Engineer: The target is a DUF2188 domain-containing protein from Cytophagales: MWSTTHFPAAMRSLNPSTRAKAIEIANQLLEQGQIDNQKAVAISVDEARRWARKASSEQAWVQARTFA

The starting nanobody, numbered sequentially along its chain, is: QVQLQESGGGLVQPGSSLRLSCAASGFTFSEYTMAWVRQAPGKGPEWVSSIRDDSSLTWYATSVKGRFSISRDNPSKTLYLQMNSLRPEDSAVYYCARSEVIVGLNSIDYRGQGTQVTVSS

Folding the sequences together gives this model.
């Protein structure tokens, strides 16, 4: 079970919000019991990065509208 | 507005196959993970399977792995679930769902009205 205070080294380079998402996904994958820790972490990092890119793109659009 | 319309359910005998379809509209289908969720009478919802926007990752609940196959056709904005070797415990309303990520019920933000699947001898 991973947490924001105890996470795998592979998540160290992620910003805090993306890392939190990766932890959530990794724990859910592991609870199903179908794959090992290493595979769950790899999938979760990839999924969290994809999620963050979508959120960042939407935020950039909103920010551009408010810039004077 | 997001719209998801399931079809293909029915009453079948154990061991039979069914193919469910889901027509999607109101969003860019090719940018979203999609999922199937089912709910039997008197039970909570159960996640069944998910597929990434580009089909590069599919994921199955242990109870259906090896029997069910999820697929999608992005040009036609359609999600599919091929259900083989159906059992009475597969009887449920099956919902097409849109998801943020590949795993878990809590990632689902929209679902359709559902299609009934009944497996009975």
């Amino acid at each position: 079970m991973w947490s924001t205070t105890h996470f795998p080294a592979a998540m160290r380079s992620l910003n805090p919000s993306t890392r939190a998402k990766a932890i959530e996904i990794a724990n859910q994958l592991l609870e199903q019991g179908q794959i090992d820790n290493q595979k769950a972490v790899a999938i979760s990092v990839d999924e969290a990065r994809r999620w963050a890119r979508k959120a960042s793109s939407e935020q950039a659009w909103v920010q551009a509208r408010t810039f004077a | 507005q997001v719209q998801l319309q399931e079809s293909g359910g029915g009453l079948v005998q154990p061991g039979s196959s069914l193919r469910l379809s889901c027509a999607a509209s109101g969003f860019t289908f090719s940018e979203y993970t999609m999922a199937w969720v089912r709910q039997a009478p008197g039970k909570g919802p159960e996640w069944v399977s998910s597929i990434r926007d580009d089909s590069s990752l599919t994921w199955y609940a242990t109870s259906v792995k090896g029997r069910f196959s999820i697929s999608r056709d992005n040009p036609s904005k359609t999600l599919y679930l091929q259900m083989n070797s159906l059992r009475p415990e597969d009887s449920a309303v099956y919902y097409c769902a849109r998801s943020e990520v590949i795993v878990g019920l809590n990632s689902i933000d929209y679902r359709g009205q559902g299609t009934q699947v009944t497996v009975s001898s």

All structures and outcomes here are computed predictions, unverified by measurement.

Is the binder variant Arg52→Tyr/Val103→Tyr predicted to bind better?

Analyst: No, predicted far worse. Binder Arg52 in CDR2 forms salt bridges with target Asp46 and Glu47, while Val103 in CDR3 rests against target Ile25, Gln28 and Leu29. The variant cannot be placed reliably, perhaps through lost charge or added bulk. The starting design remains the template.

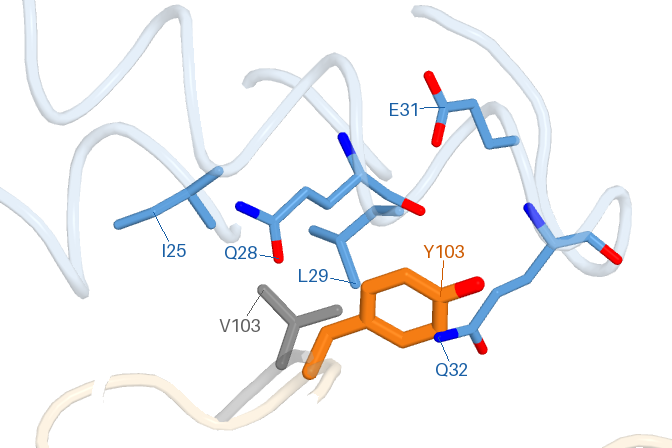
Val103→Tyr overlaid on the earlier pose, with the old side chain gray, the new one orange, and target residues including Ile25, Gln28 and Leu29 blue. Only one of the repeated predictions is pictured each time, with dashes for its possible hydrogen bonds; the discussion ignores those that don't recur across predictions.

Engineer: In what direction, if any, would Leu57→Phe/Val101→Phe/Gly104→Tyr/Asn106→Gly move binding?

Analyst: Downward, in the prediction. Binder Val101 sits against target Ile25 and Trp51, whereas the other replaced residues only graze the target. The added rings may crowd the interface, but the new pose is uncertain.

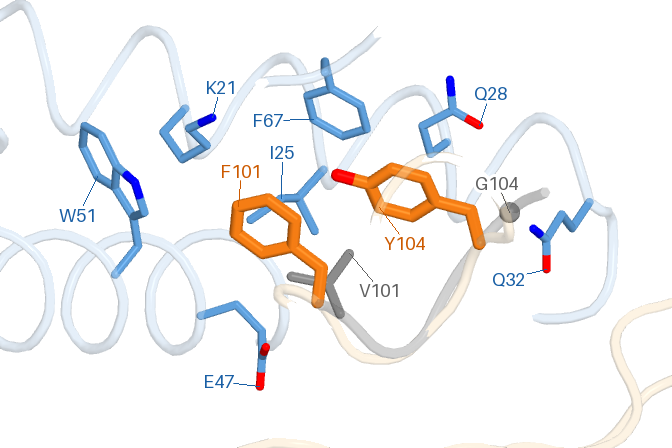
Val101→Phe/Gly104→Tyr with target Ile25, Gln28 and Trp51.

Engineer: Is Ile102→Arg/Val103→Met/Gly104→Tyr/Asn106→Thr a favourable change?

Analyst: No, predicted strongly unfavourable. Binder Ile102 lies against target Glu47 and makes a backbone hydrogen bond with it. Arginine might seem a natural partner for that acid, but no dependable pose emerges. Rewriting so much of CDR3 may disturb its shape.

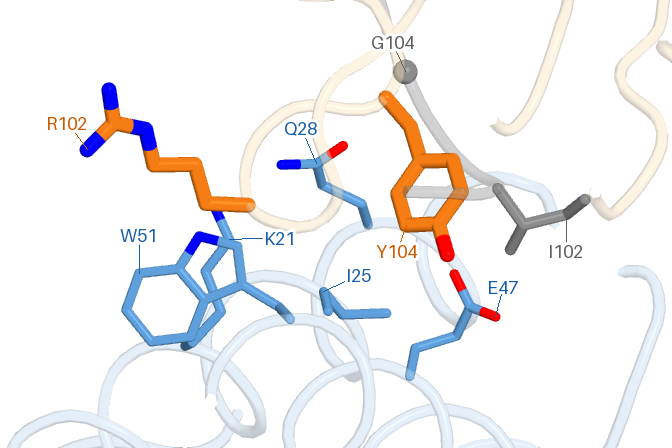
Ile102→Arg/Gly104→Tyr overlaid on the earlier pose, with target Gln28, Glu47 and Trp51.

Engineer: Indicate whether Tyr32→Asp/Asp54→Gln/Gly104→Asp/Asn106→Gly raises, lowers or preserves binding.

Analyst: It lowers predicted binding. Binder Tyr32 in CDR1 hydrogen-bonds to target Lys54, and the others brush target Arg50, Gln28 and Glu24. The variant's placement is too uncertain for contacts to explain the loss.

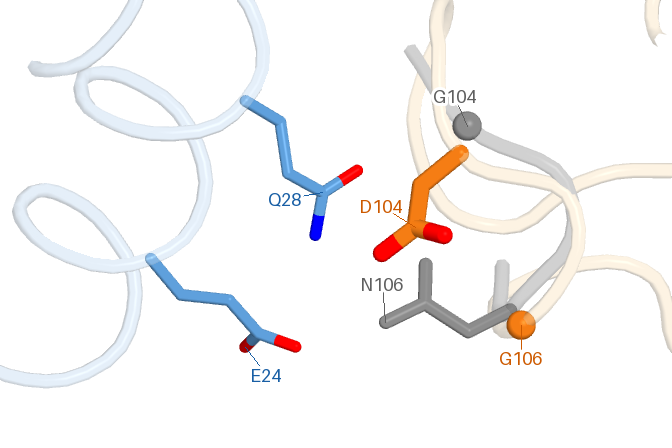
Gly104→Asp/Asn106→Gly overlaid on the earlier pose, with target Glu24 and Gln28.

Engineer: Is the Glu31→Thr variant predicted to be the better binder?

Analyst: No, predicted comparable. Binder Glu31 has no steady contact, while threonine makes a backbone hydrogen bond to target Lys54. Binder Asp54 gains a salt bridge to target Arg50, but binder Tyr32 loses its bond to target Lys54. These shifts may cancel, and the template is unchanged.

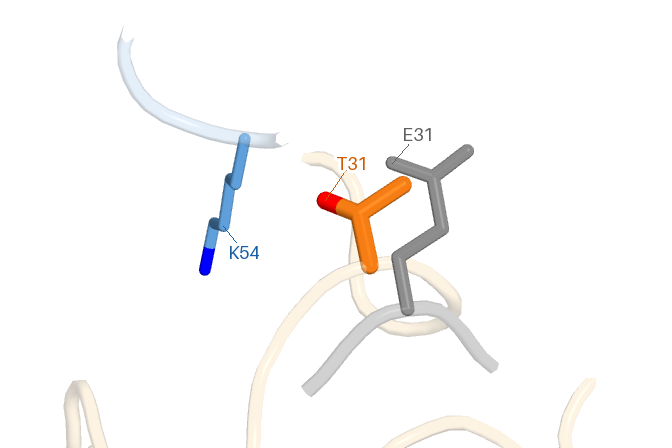
Glu31→Thr with target Lys54.

Engineer: Which way, if any, would Glu100→Asp/Val101→His/Asn106→Ser/Ser107→Ala move binding?

Analyst: Upward, as modelled, and this becomes the template. Binder Asp100 keeps the salt bridge to target Lys21 and adds contact with Trp51. Binder His101 gives up valine's contact with that tryptophan, stays against target Ile25 and hydrogen-bonds to Gln28. Binder Ser106 bonds to target Glu24 and Gln28, where asparagine only skimmed Glu24. Position 107 has no steady contact either way.

Elsewhere, binder Glu31 replaces Tyr32 in bonding to target Lys54, binder Trp59 reaches target Ile43, and binder Val103 leaves target Ile25. Better polar pairing plausibly drives the gain, though no substitution can be credited alone.

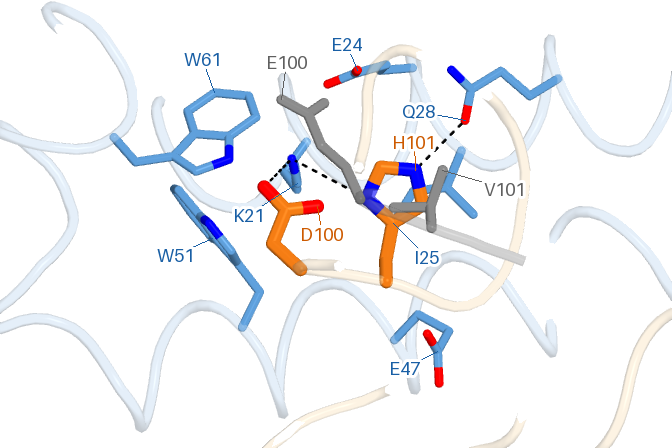
Glu100→Asp/Val101→His with target Lys21, Ile25, Gln28 and Trp51.

Engineer: Would Asp100→Glu/His101→Gly be favourable?

Analyst: No, predicted highly unfavourable, with no reliable pose. Glycine removes the binder ring that meets target Ile25 and Gln28 and may loosen the loop, while glutamate lengthens the acid facing target Lys21.

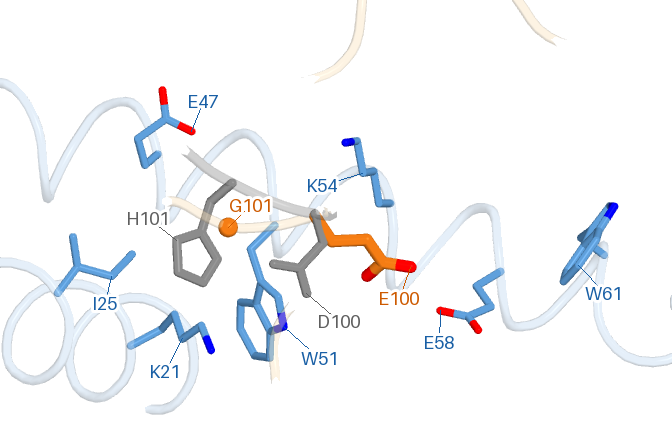
Asp100→Glu/His101→Gly with target Lys21, Ile25 and Trp51.

Engineer: Does Ser99→Ala raise, lower or preserve binding?

Analyst: It raises predicted binding and joins the template. Neither side chain steadily touches the target, so contacts do not explain the gain. An effect on CDR3 conformation is one possibility.

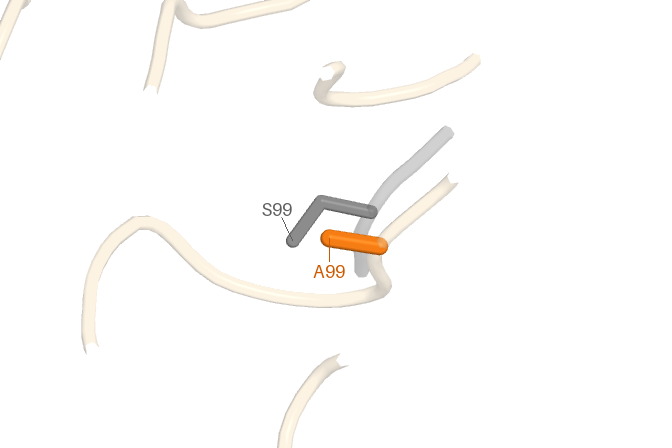
Ser99→Ala, with no target residue close enough to be drawn.

Engineer: Is Thr33→Ser/Asp100→Glu/His101→Phe/Val103→Ile predicted to bind better?

Analyst: No, predicted much worse. In this template, binder His101 hydrogen-bonds to target Lys21 as well as Gln28. Phenylalanine keeps a ring but lacks the nitrogens for such bonds. That may matter, although the pose is unresolved and other substitutions accompany it.

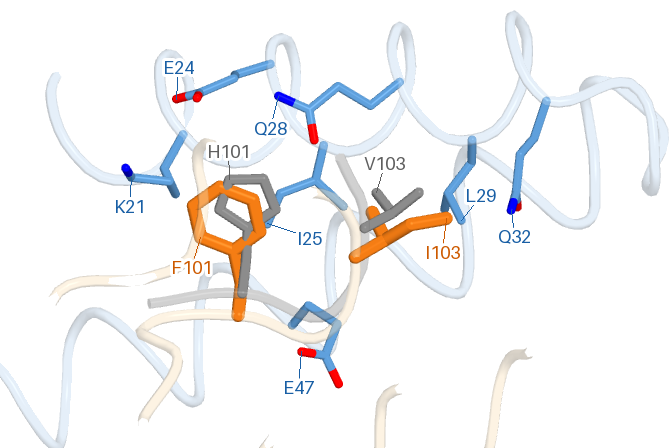
His101→Phe/Val103→Ile with target Lys21, Ile25, Gln28 and Leu29.

Engineer: In what direction, if any, would Tyr32→Phe/Val103→Ile move binding?

Analyst: Upward, by prediction, and both enter the template. Binder Ile103 keeps valine's contacts with target Gln28 and Leu29 and extends to target Gln32, which binder Trp47 no longer touches. Binder Phe32, lacking the hydroxyl, loses the hydrogen bond to target Lys54 and only grazes it. Isoleucine may fill its space better, but the two effects are not separated.

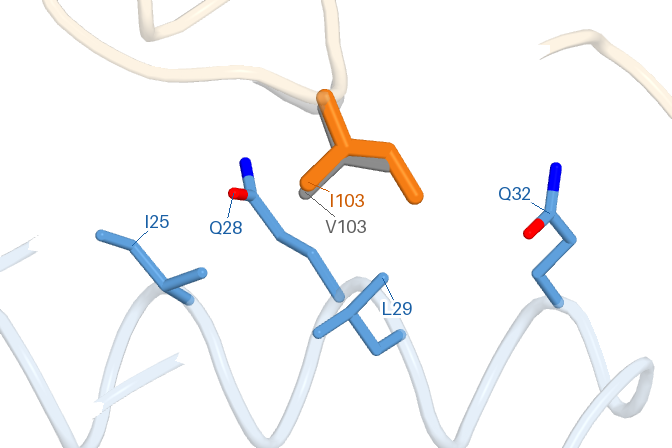
Val103→Ile with target Ile25, Gln28, Leu29 and Gln32.

Engineer: Is Glu31→Asp/Trp59→Thr/Asp100→Tyr/Ser106→Asn favourable for binding?

Analyst: No, predicted very unfavourable. Binder Trp59 covers target Leu29, Ile35 and Ile43 and hydrogen-bonds to Gln32, whereas threonine scarcely reaches Leu29. Binder Tyr100 still meets target Trp51 but forfeits the salt bridge to Lys21, and binder His101 also loses its bond to that lysine. Binder positions 31 and 106 keep their hydrogen bonds, so lost hydrophobic cover and charge pairing are the likelier causes.

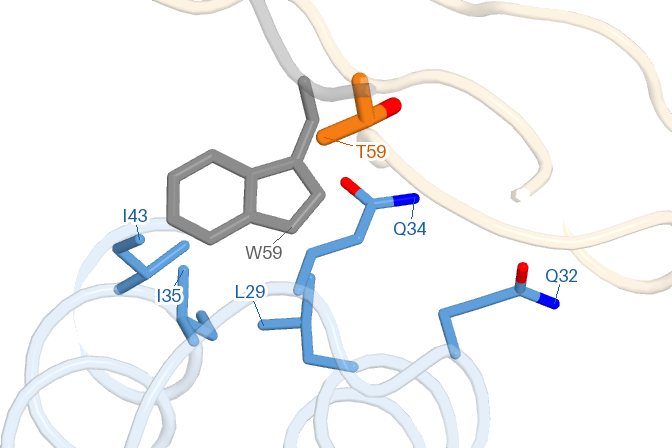
Trp59→Thr with target Leu29, Gln32, Ile35 and Ile43.

Engineer: Indicate whether Asp54→Lys/Leu57→Trp/Asp100→Pro/His101→Trp raises, lowers or preserves binding.

Analyst: It sharply lowers expected binding, and no trustworthy pose results. Binder Asp54 and Asp100 pair with target Arg50 and Lys21, respectively. Lysine reverses one charge and proline removes the other, while the tryptophans may be too bulky.

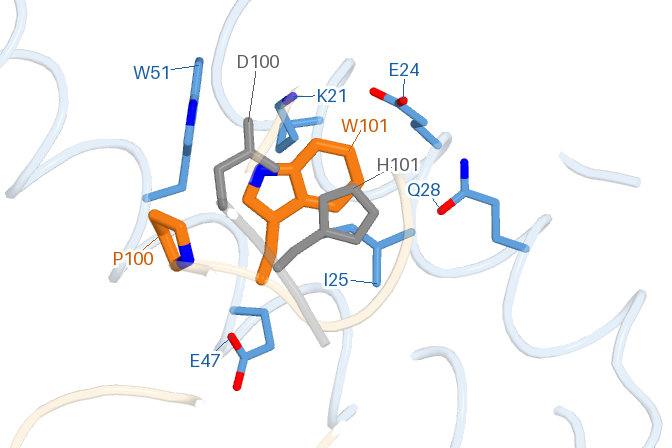
Asp100→Pro/His101→Trp with target Lys21, Ile25, Gln28 and Trp51.

Engineer: Is the Phe32→Trp/Ser106→Leu variant predicted to be the better binder?

Analyst: No, predicted far worse. Binder Trp32 makes fuller contact with target Lys54, but leucine cannot reproduce serine's hydrogen bonds to target Glu24 and Gln28 and hardly meets them. Binder His101 also loses its bond to target Lys21. This patch appears to need a polar partner.

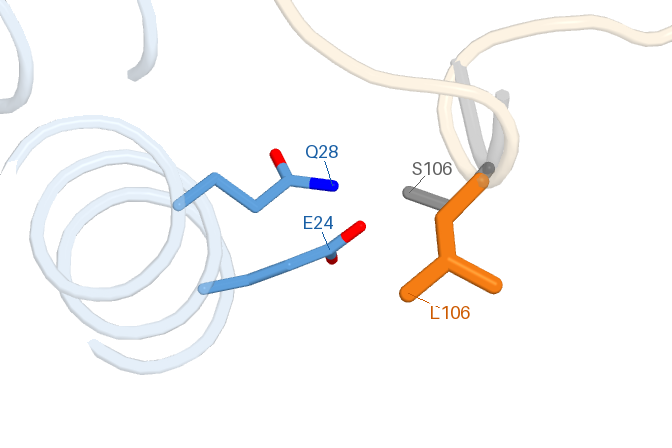
Ser106→Leu with target Glu24 and Gln28.

Engineer: Which way, if any, would Asp100→Glu/Ile103→Val move binding?

Analyst: Steeply downward, as computed. Binder Glu100 keeps the salt bridge to target Lys21 and even adds a hydrogen bond to Trp51. However, binder His101 loses its hold on that lysine, and binder Val103 and Tyr60 no longer engage target Gln32. Small changes in length may unsettle neighbouring contacts.

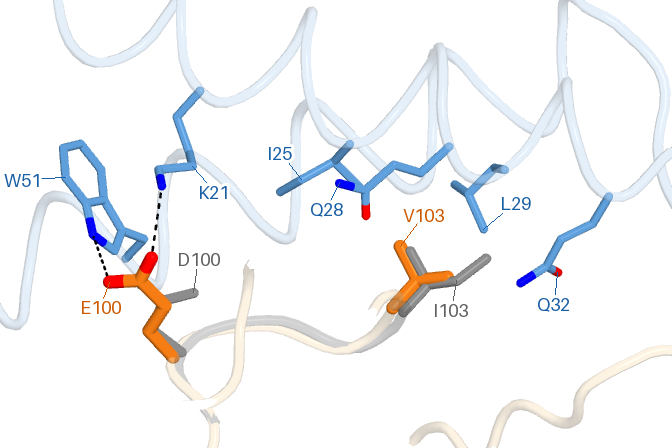
Asp100→Glu/Ile103→Val with target Lys21, Leu29, Gln32 and Trp51.

Engineer: Is His101→Ile a favourable change?

Analyst: No, predicted strongly unfavourable. Isoleucine lies against target Lys21, Ile25 and Trp51 but lacks histidine's hydrogen bonds to Lys21 and Gln28. Binder Ser106 loses its bond to target Gln28 too. This substitution stands alone, making it the clearest sign that hydrophobic contact cannot replace the polar network here.

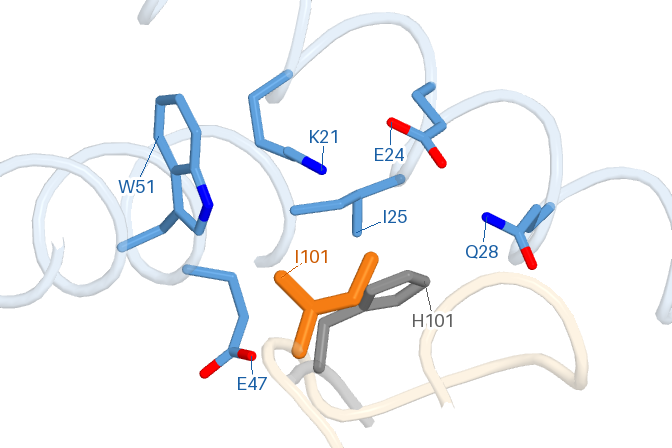
His101→Ile with target Lys21, Ile25, Gln28 and Trp51.

Engineer: Does Leu57→Phe/Asp100→Glu/Ile102→Leu/Ile103→Phe raise, lower or preserve binding?

Analyst: It greatly lowers predicted binding. Binder Ile102 fits against target Glu47, and binder Ile103 against target Gln28, Leu29 and Gln32. Each substitution keeps its charge or hydrophobic character, which suggests a problem of shape, but the pose is too doubtful to locate it.

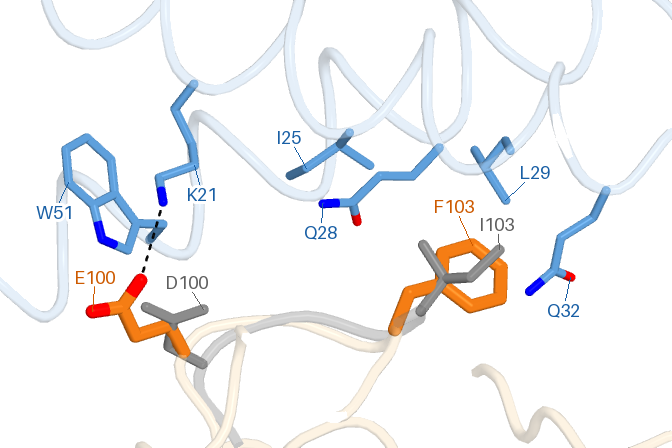
Asp100→Glu/Ile103→Phe with target Lys21, Gln28, Leu29 and Trp51.

Engineer: Is Glu31→Pro/Asp54→Thr/Gly104→Ser/Ser106→Asp predicted to bind better?

Analyst: No, predicted much worse, without a settled pose. Threonine removes the charge paired with target Arg50, and binder Asp106 may repel target Glu24. Proline could also distort the backbone that bonds to target Lys54.

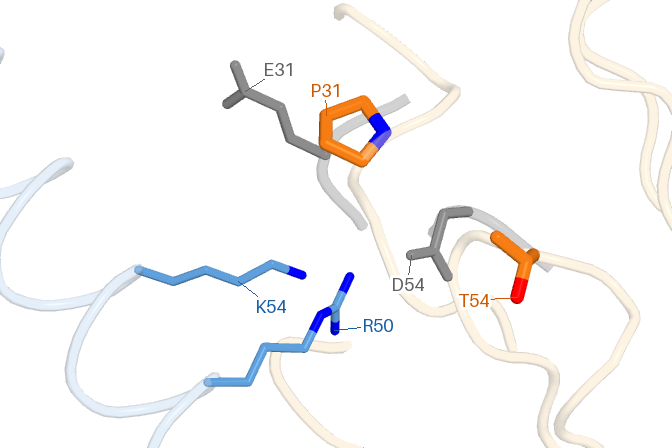
Glu31→Pro/Asp54→Thr with target Arg50 and Lys54.

Engineer: In what direction, if any, would Phe32→Lys/His101→Leu move binding?

Analyst: Far downward, in the prediction. Leucine cannot supply histidine's hydrogen bonds to target Lys21 and Gln28, and binder Lys32 would bring positive charge near target Lys54. Both are inferences, since the variant has no convincing placement.

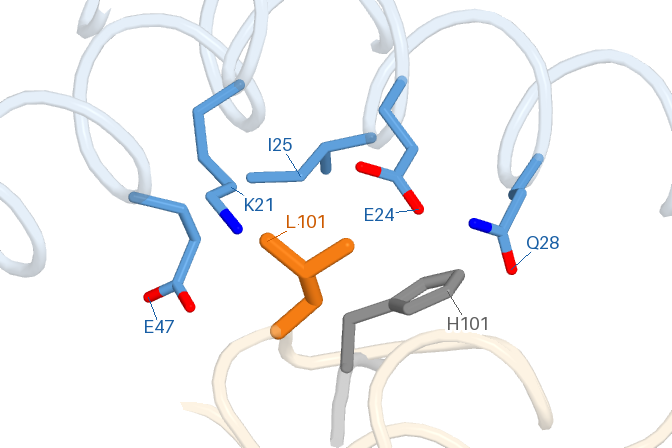
His101→Leu with target Lys21, Ile25 and Gln28.

Engineer: Would Phe32→Tyr/Ile103→Asn be favourable?

Analyst: No, predicted highly unfavourable. Binder Tyr32 rests on target Lys54 and bonds to Glu58. Binder Asn103 bonds to target Gln28 and still touches Leu29, but loses target Gln32. Binder Trp59, Tyr60 and His101 also lose interactions with target Ile43, Gln32 and Lys21, respectively. The new hydrogen bonds apparently cannot make up for isoleucine's fit.

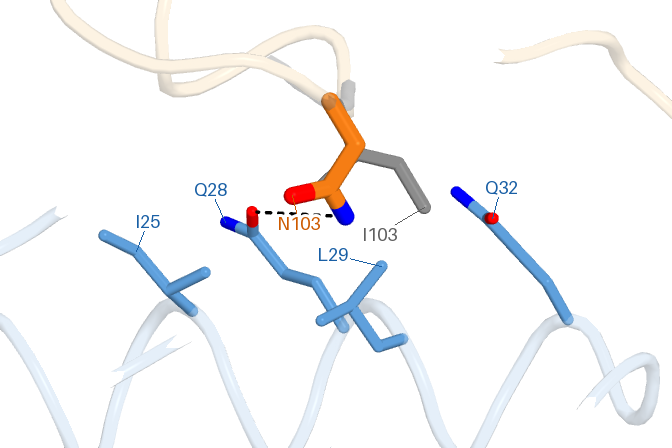
Ile103→Asn with target Ile25, Gln28, Leu29 and Gln32.

Engineer: Which design is best overall?

Analyst: The template carrying Tyr32→Phe/Ser99→Ala/Glu100→Asp/Val101→His/Val103→Ile/Asn106→Ser/Ser107→Ala. It is predicted to bind far better than the start, with a confidently modelled interface: QVQLQESGGGLVQPGSSLRLSCAASGFTFSEFTMAWVRQAPGKGPEWVSSIRDDSSLTWYATSVKGRFSISRDNPSKTLYLQMNSLRPEDSAVYYCARADHIIGLSAIDYRGQGTQVTVSS

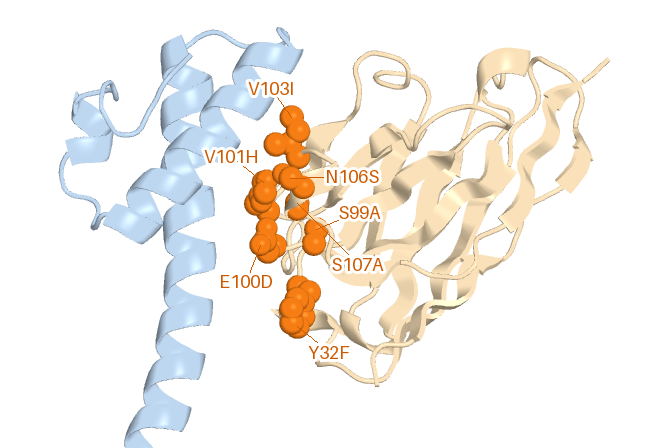
The final complex, with the target pale blue, the binder pale orange and side chains that differ from the start as orange spheres.

Engineer: What does this target want from a binder?

Analyst: The predictions favour a polar CDR3 network facing target Lys21, Glu24 and Gln28: a short acid at binder position 100, histidine at 101 and a small hydrogen-bonding residue at 106. Beside it, they favour isoleucine at binder 102 against target Glu47, and at 103 against target Gln28, Leu29 and Gln32. Alanine at binder 99 helps without steady contact.

The favoured design also retains binder Trp59 over target Leu29, Ile35 and Ile43, binder Arg52 opposite target Asp46 and Glu47, and binder Asp53 and Asp54 opposite target Arg50. Its framework Tyr60, Thr62 and Lys65 hydrogen-bond to target Gln34. None of these is varied alone, so their importance is inferred.

The predictions most directly disfavour a purely hydrophobic residue at binder 101. Combined substitutions also argue against shrinking 59, lengthening or neutralising 100, placing an aromatic or polar residue at 103, and putting leucine or an acid at 106.